The target was a putative metal-dependent enzyme of the double-stranded beta helix superfamily, from the Rhizobium/Agrobacterium group.

Target sequence: MLLSSSAYQDVKMNEVLGELANRSSFLVREYLRSTRETLELMLAKPELLKGIPLRSEPGTYSRNLLLGEGDMSVWAMTWASGAKTSIHDHHCSCCFGVLQGSLTEIRYHSLEGNKVVERERVARNAGFIDCLLPSGPNIHMMANESSEDVISIHIYGYDHMLHKTSVRQEYEVVAG

Its binding site combined the strand residues Y61, S62, R63 and E170 with loop residues R55, E57 to T60, K84 to S86, K164 and T165. The binder was a 112-residue nanobody, numbered here sequentially along the chain and not by an antibody scheme.

Starting design: EVQLVESGGGLVQAGGSLRLSCVASGITISGDKMAWYRQPPGNERDWVATIEGSSTNYADSVKGRFTVSRDNAKNTLYLQMNSLEPEDTATYYCWDNWNDIWGQGTLVTVSS

A model of the two together, with the target as the first chain:
Amino acid sequence: MLLSSSAYQDVKMNEVLGELANRSSFLVREYLRSTRETLELMLAKPELLKGIPLRSEPGTYSRNLLLGEGDMSVWAMTWASGAKTSIHDHHCSCCFGVLQGSLTEIRYHSLEGNKVVERERVARNAGFIDCLLPSGPNIHMMANESSEDVISIHIYGYDHMLHKTSVRQEYEVVAG
Amino acid sequence: EVQLVESGGGLVQAGGSLRLSCVASGITISGDKMAWYRQPPGNERDWVATIEGSSTNYADSVKGRFTVSRDNAKNTLYLQMNSLEPEDTATYYCWDNWNDIWGQGTLVTVSS
């Protein structure tokens, strides 16, 4: 239904865009809350993965699709000892939880071009949950620096039929 | 039909070099996480090297001697093997991790 011209008569640009900003911020927060709550449940009930075959190969990590629904995909990741990702950021939201074991997350500050410096390095133990948006600081690398297998659950804001991965850009660490 | 086909294996003397190729058809491997594995005679499959985007990673036993690379225009993954040792004797397999597709393998025999 179209609004009459009198409905727009006293409306100002900053009021229209302010309302959009408020509604959009609320929806983003609700989405992130839903993904976090889902991860909390899956980490509390590991039996939900029983009977689901998870690929695992030595030396690397593997991803196993649990759900693809529109612009959302849910994955179980298996990380053999020594597995690591590239240094990267994301073109979509990324929420993850560690179900079993411990992952090392290394976070980076961007410099010029594709160069980065290490900012922090922290262990993410079983039970850990975090969410990242593509607009925030999100350059990192994940690695299994332990001798044990790691399992993590990831919820990405991308359509797996349209994109191969959540990675937007890869980065290179500078020496010294 | 989706296939990965390895080639370039053969008999080579210790200290020699070989370049293995893995040609993909029915899929585009650009951007995929790809890996090389090897299976020595009578043994389990061992990880050799991984390429994901532009990042590469290698098993300790091959670091400095082997190089994995990809030519997107030819839809081909490569493994350059230098300073070969008898312990490198194995059937080498190409793997597209994202699509879970394995090649049939190519045999490399390194004689002493």
């Amino acid at each position: 239904m179209l609004l009459s011209s009198s409905a727009y008569q006293d409306v100002k640009m900053n009021e229209v865009l302010g309302e959009l900003a408020n509604r959009s911020s609320f929806l983003v927060r609700e989405y992130l809350r839903s993904t976090r709550e889902t991860l909390e449940l899956m980490l509390a009930k590991p039996e939900l993965l029983k009977g689901i075959p998870l690929r695992s190969e030595p030396g690397t990590y593997s991803r196993n699709l649990l759900l693809g629904e529109g612009d959302m995909s849910v994955w179980a990741m298996t990380w053999a000892s020594g597995a690591k990702t590239s240094i990267h950021d994301h073109h979509c939201s990324c929420c993850f939880g560690v179900l079993q074991g411990s992952l090392t997350e290394i976070r980076y500050h961007s410099l010029e071009g594709n160069k980065v410096v290490e900012r922090e390095r922290v262990a993410r133990n079983a039970g850990f949950i975090d969410c990242l948006l593509p607009s925030g600081p999100n350059i990192h690398m994940m690695a299994n620096e332990s001798s044990e297998d790691v399992i993590s659950i990831h919820i990405y804001g991308y359509d797996h039929m349209l994109h191969k991965t959540s990675v937007r850009q890869e980065y290179e660490v500078v020496a010294g | 039909e989706v296939q990965l086909v390895e080639s370039g294996g053969g008999l080579v003397q210790a200290g020699g070099s070989l370049r293995l190729s893995c040609v993909a058809s029915g899929i585009t491997i650009s951007g995929d996480k790809m890996a090389w594995y090897r299976q020595p005679p009578g043994n389990e499959r061992d990880w050799v090297a991984t390429i994901e985007g532009s990042s590469t990673n290698y098993a300790d036993s091959v670091k400095g001697r082997f190089t994995v690379s990809r030519d997107n225009a030819k839809n081909t993954l490569y493994l350059q093997m230098n300073s070969l040792e008898p312990e490198d004797t194995a059937t080498y397999y190409c793997w597209d991790n994202w699509n879970d597709i394995w090649g049939q393998g190519t045999l490399v025999t390194v004689s002493s």

All structures and outcomes below reflect how a computer model saw the interface, and none was measured in a laboratory. Each step made one or two substitutions in the best design so far and was compared with that design.

## Step 1: N57W+N99E

In the starting nanobody, N57 in CDR2 rested against the target's K84, while N99 in CDR3 had no lasting contact with the target. With N57W+N99E, predicted affinity increased, and both substitutions were carried forward.

W57 lay across the target's K84, T85 and S86, and E99 formed a salt bridge with its K164. Nearby, the binder's E52 gained a hydrogen bond to S86, and its K33 traded hydrogen bonds with T60 and Y61 for one with the K84 backbone. A broad ring covering a loop and an acid meeting a lysine were both plausible gains, but this step could not separate them.

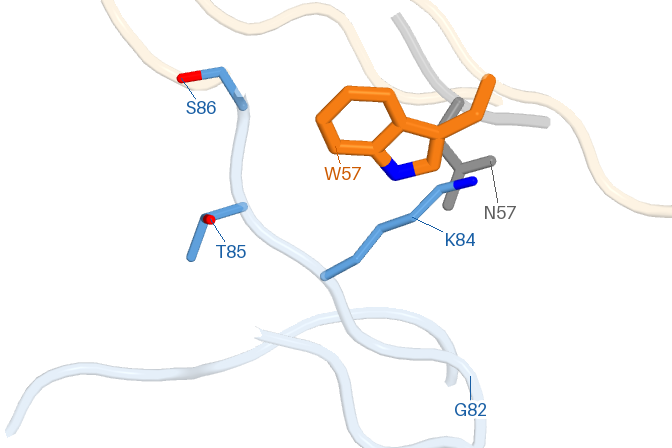
N57W is shown near target residues G82, K84, T85 and S86, with the old side chain in gray, the new one in orange and the target's residues in blue. Only one of the repeated predictions is pictured each time, with dashes for its possible hydrogen bonds; the text counts only contacts that most of the models share.

## Step 2: E52K+E99W

The binder's E52, in CDR2, hydrogen-bonded to both the side chain and the backbone of the target's S86, despite lying near the like-charged E170. E99 held its salt bridge with K164. E52K+E99W was predicted to be severely damaging, and the pair was dropped.

The variant could not be placed on the target with confidence, so there were no new contacts to read. Lysine might have seemed a good partner for E170, but it could not accept hydrogen bonds as glutamate did, and tryptophan could not form a salt bridge. Either loss may have mattered.

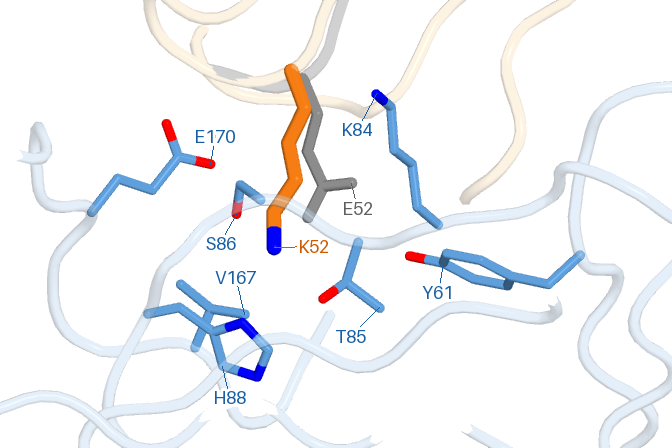
E52K, laid onto the earlier design's pose, is shown with target residues including Y61, S86 and E170.

## Step 3: S54R

S54, in the binder's CDR2, used its backbone to hydrogen-bond with the target's E170. S54R was predicted to be tolerated, with essentially no change, and the best design so far kept its serine.

R54 made the same backbone bond and added no salt bridge. A contact made through the main chain depends little on the side chain, which probably explained the indifference.

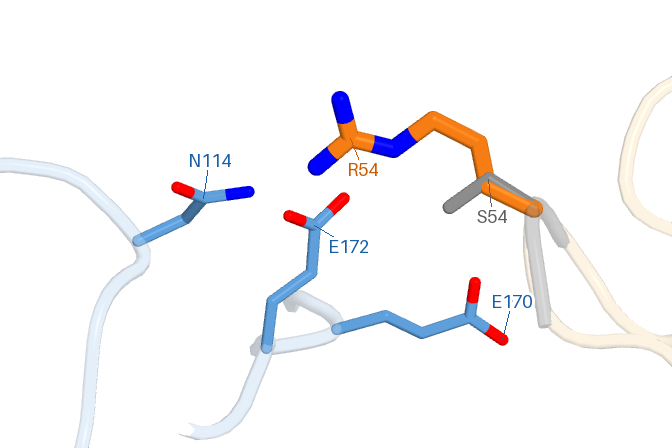
S54R is shown with the target's N114, E170 and E172.

## Step 4: S54T+N97F

This step paired another substitution at S54, the backbone partner of the target's E170, with one at N97 in CDR3, which hydrogen-bonded to the backbone of the target's Y61. Predicted affinity fell sharply with S54T+N97F, and neither was retained.

No reliable binding pose emerged. Since position 54 had accepted arginine, suspicion fell more on F97, a bulky ring with no polar group to offer the Y61 backbone. Threonine's branched side chain was not tested alone, however, and may have contributed.

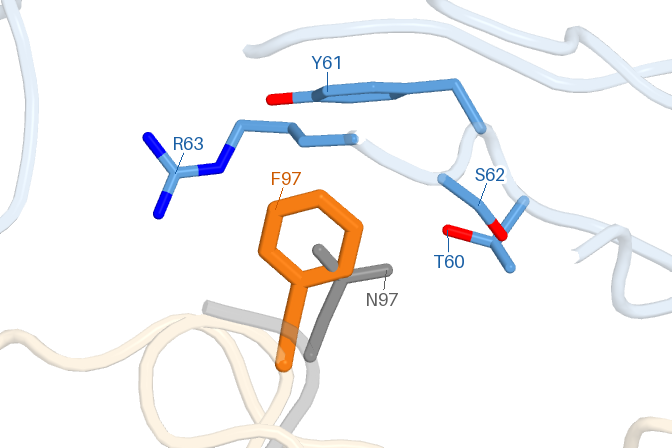
N97F is shown with the target's T60, Y61, S62 and R63.

## Step 5: W98Y+E99G

W98 in CDR3 packed against the target's R63 and T165, hydrogen-bonded to Y61 and made a backbone hydrogen bond to R63. Its neighbor E99 paired with K164. Together, W98Y+E99G were predicted to destabilize the complex greatly, and they were set aside.

The position of the nanobody became uncertain. Tyrosine offered a smaller ring, while glycine removed a charge and probably loosened the loop, so CDR3 may have lost two adjacent supports at once.

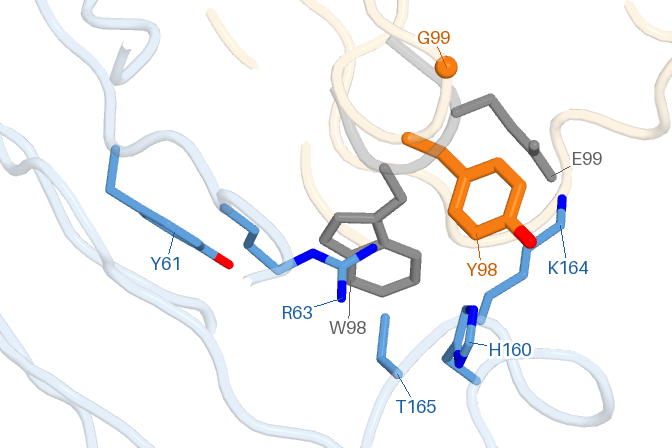
W98Y+E99G is shown with the target's Y61, R63, H160, K164 and T165.

## Step 6: K33V+S54K

K33 in CDR1 lay against the target's Y61 and hydrogen-bonded to the backbone of K84, while the binder's S54 still bonded to E170. K33V+S54K was predicted to strengthen binding substantially, and this variant became the best design so far.

The contacts did not explain the gain. V33 only grazed Y61, K54 only grazed E170, and the binder's W98 lost its hydrogen bond to Y61. Removing a long, positive side chain near the target's K84 may have relieved crowding or repulsion, and the neutral result of S54R hinted that charge at 54 mattered little. Still, neither substitution was tested alone.

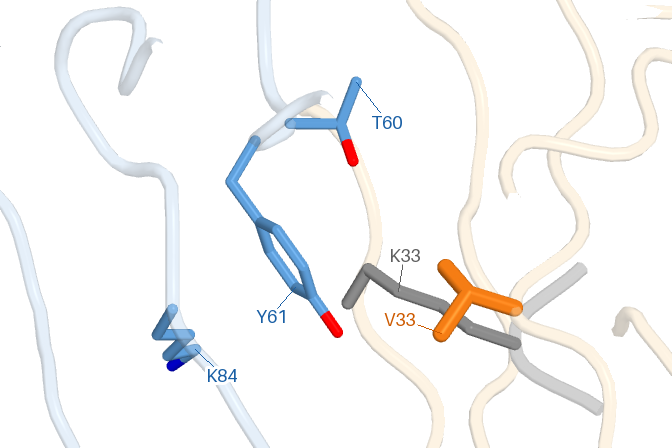
K33V is shown with the target's T60, Y61 and K84.

## Step 7: N97T+W98R

In CDR3, N97 bonded to the backbone of the target's Y61, and W98 now packed against R63, K164 and T165. Predicted affinity decreased steeply with N97T+W98R, so the original residues stayed.

The model found no dependable pose. Arginine at 98 would have brought positive charge toward the target's R63 and K164, and threonine may have been too short to replace the asparagine's hydrogen bond. The share of each remained unknown.

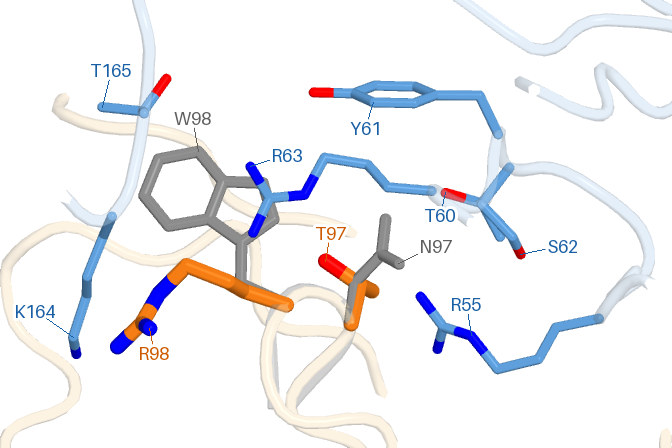
N97T+W98R, laid onto the earlier design's pose, is shown with target residues including Y61, R63, K164 and T165.

## Step 8: V33N

The binder's V33 made only glancing contact with the target's Y61. V33N was predicted to be advantageous, and it was carried forward.

N33 packed against Y61, and the binder's E52 and W98 both gained hydrogen bonds to that tyrosine. E52 also settled against the target's T85. A compact, uncharged amide apparently suited this polar pocket better than valine, perhaps by letting its neighbors arrange themselves around Y61.

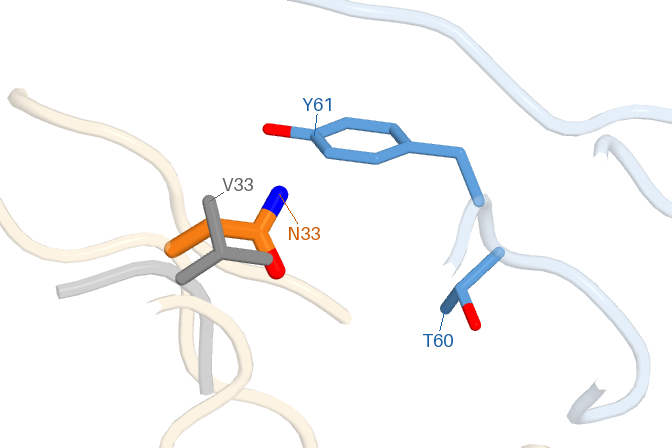
V33N is shown with the target's T60 and Y61.

## Step 9: W57N

W57 in CDR2 covered the target's K84, T85 and S86, and W57N restored the starting residue. The reversal was predicted to weaken binding markedly, and tryptophan was kept.

N57 hydrogen-bonded to the backbone of the target's G82, but of the three loop residues it packed against K84 alone. Elsewhere, the binder's R45 gained a salt bridge with the target's E57, while its Y37 lost a hydrogen bond to T60. This single substitution isolated the value of the tryptophan, whose broad surface seemed to be worth more than the new polar contacts.

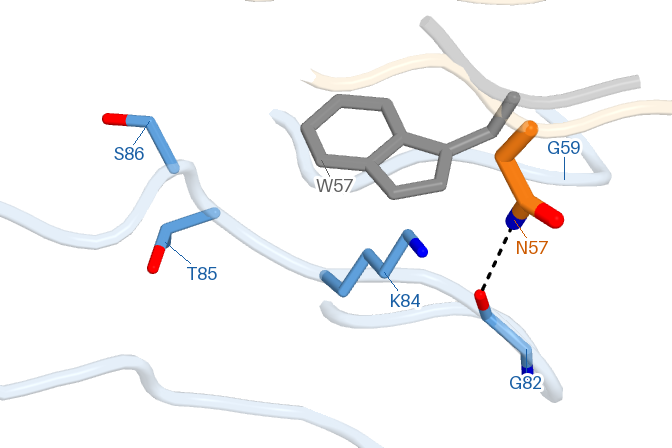
W57N is shown with the target's G59, G82, K84, T85 and S86.

## Step 10: D32Q+T50S

D32 in CDR1 formed a salt bridge with the target's K164, and T50 in CDR2 just brushed T60. Predicted affinity fell with D32Q+T50S, and the pair was not adopted.

Q32 scarcely reached K164, whereas S50 kept the same faint contact as the threonine. The lost charge pair was the likelier cause, although the substitutions were not separated. If so, the binder's E99 could not fully stand in for D32.

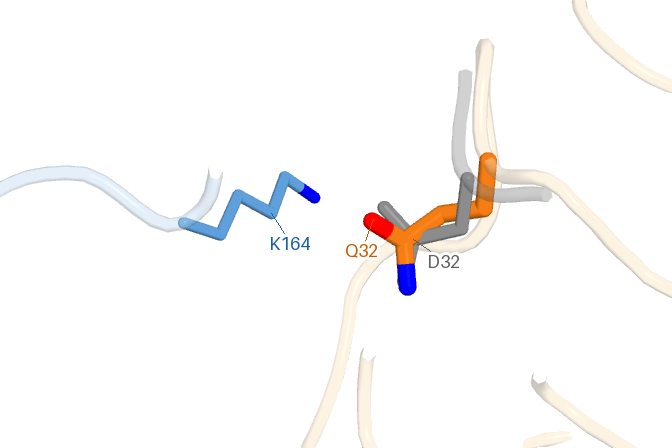
D32Q is shown with the target's K164.

## Step 11: S55R+E99I

The binder's S55, in CDR2, touched the target's S86 only lightly, and E99 was paired with K164. A large decrease in predicted affinity followed S55R+E99I, and both were discarded.

The new arginine packed against S86, which the binder's W57 no longer did. I99 still lay against K164 but could not form a salt bridge. A new salt bridge between the binder's K54 and the target's E172 evidently did not compensate. Both the missing acid and the disturbed tryptophan were possible causes.

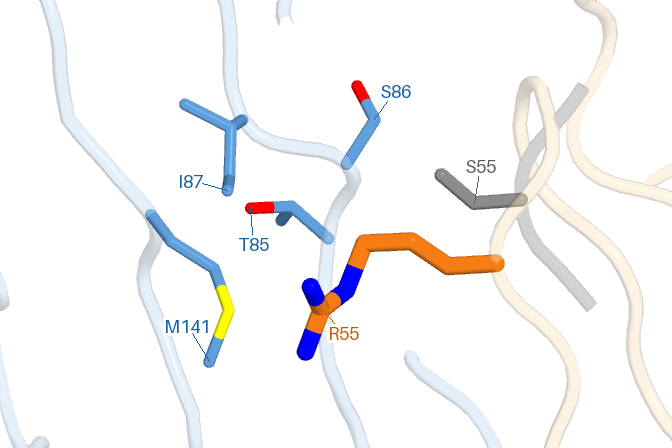
S55R is shown with the target's T85, S86, I87 and M141.

## Step 12: E52A

By now the binder's E52 hydrogen-bonded to the target's Y61 and S86 and packed against T85 and S86, still close to E170. On its own, E52A was predicted to destabilize the complex strongly, so glutamate remained.

A52 made only marginal contact with S86 and E170. The binder's W57 also lost its packing on T85 and S86, and Y37 lost its bond to T60. The glutamate thus appeared to link two parts of the site and to support the tryptophan, benefits that outweighed any repulsion from E170.

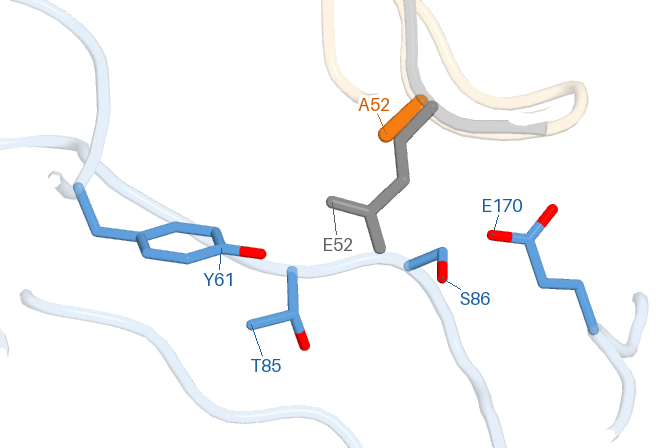
E52A is shown with the target's Y61, T85, S86 and E170.

## Step 13: S55G

This step returned to the binder's S55, with its slight contact to the target's S86. S55G was predicted to weaken binding, and serine was retained.

G55 had no persistent contact with the target, and the binder's W57 again came away from S86, as it had with arginine at 55. Serine may have helped mainly by holding CDR2 in a shape that presented the tryptophan well, which a flexible glycine would do less reliably.

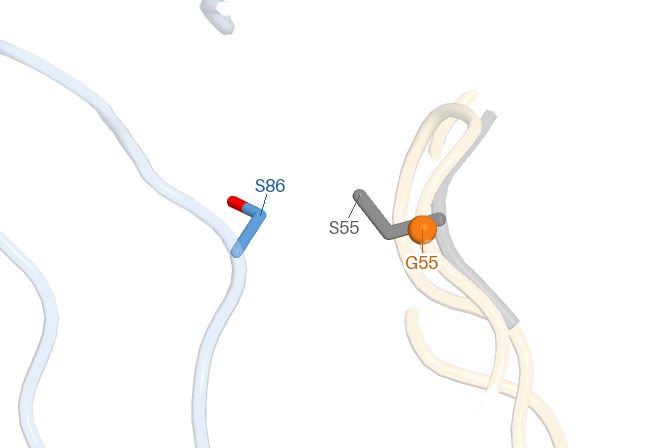
S55G is shown with the target's S86.

## Step 14: W57N+E99Y

The binder's W57 spanned the target's K84 to S86, and its E99 was salt-bridged to K164. With W57N+E99Y, predicted affinity fell a long way, and the best design so far was unchanged.

N57 again bonded to the G82 backbone and packed only against K84. Y99 touched K164 without a salt bridge, and the neighboring W98 lost its hydrogen bonds to the target's Y61 and R63. Because W57N alone had been enough for a large predicted loss, the cost of the tyrosine could not be judged.

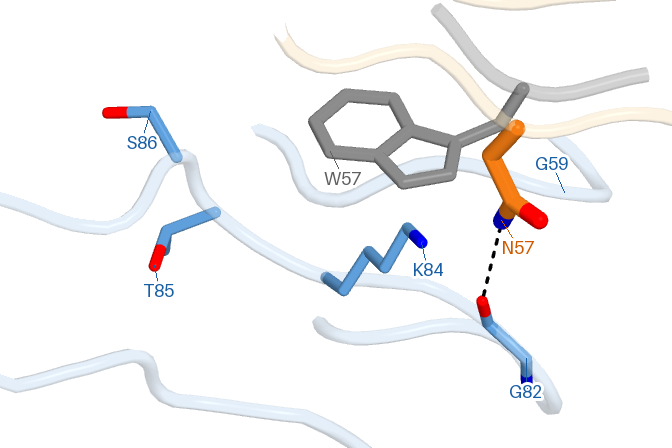
W57N is shown with target residues G59, G82 and K84 to S86.

## Step 15: S55R+D100G

The binder's S55 sat at the edge of the target's S86, while D100 in CDR3 formed a salt bridge with the target's R55. S55R+D100G was predicted to be highly damaging and was not kept.

The binder's new arginine hydrogen-bonded to the T85 backbone, but W57 once more lost contact with S86. G100 hardly met the target's R55. The variant had given up both a charge pair and some aromatic packing, and either could have driven the result.

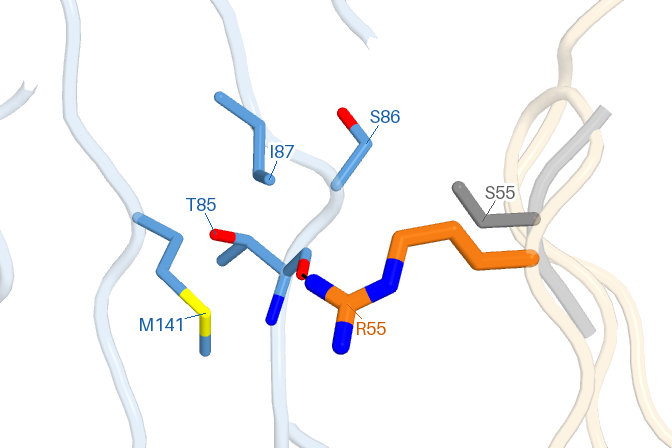
S55R is shown with target residues T85 to I87 and M141.

## The final design and what the target wants

The best design overall came from step 8 and carried K33N+S54K+N57W+N99E. Its predicted affinity was far higher than that of the starting nanobody, and its interface was modelled with confidence.

Final design: EVQLVESGGGLVQAGGSLRLSCVASGITISGDNMAWYRQPPGNERDWVATIEGKSTWYADSVKGRFTVSRDNAKNTLYLQMNSLEPEDTATYYCWDNWEDIWGQGTLVTVSS

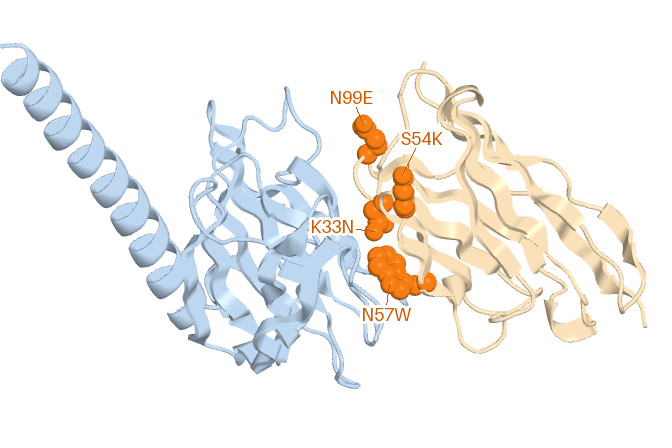
The whole final complex is shown with the target in pale blue, the binder in pale orange and the side chains that differ from the start as orange spheres.

The predictions favored a CDR2 that covered the target's K84 to S86 loop with tryptophan at 57 and bridged Y61 and S86 with glutamate at 52. Serine was preferred at 55, and asparagine did better than valine at 33, beside the target's Y61. Position 54 bonded through its backbone and accommodated serine, arginine or lysine. The framework residues Y37, W47 and W102, with W95 of CDR3, lay against the target's E57 to T60 loop but were never varied.

On evidence from paired substitutions only, the predictions also favored acids facing the target's basic residues, with D32 and E99 at K164 and D100 at R55. The same caution applied to keeping N97 for the Y61 backbone and W98 for the surface around R63. The changes to avoid were shrinking the side chain at 52 or 57, placing glycine or probably arginine at 55, removing those acids, and bringing positive charge toward the target's R63 and K164.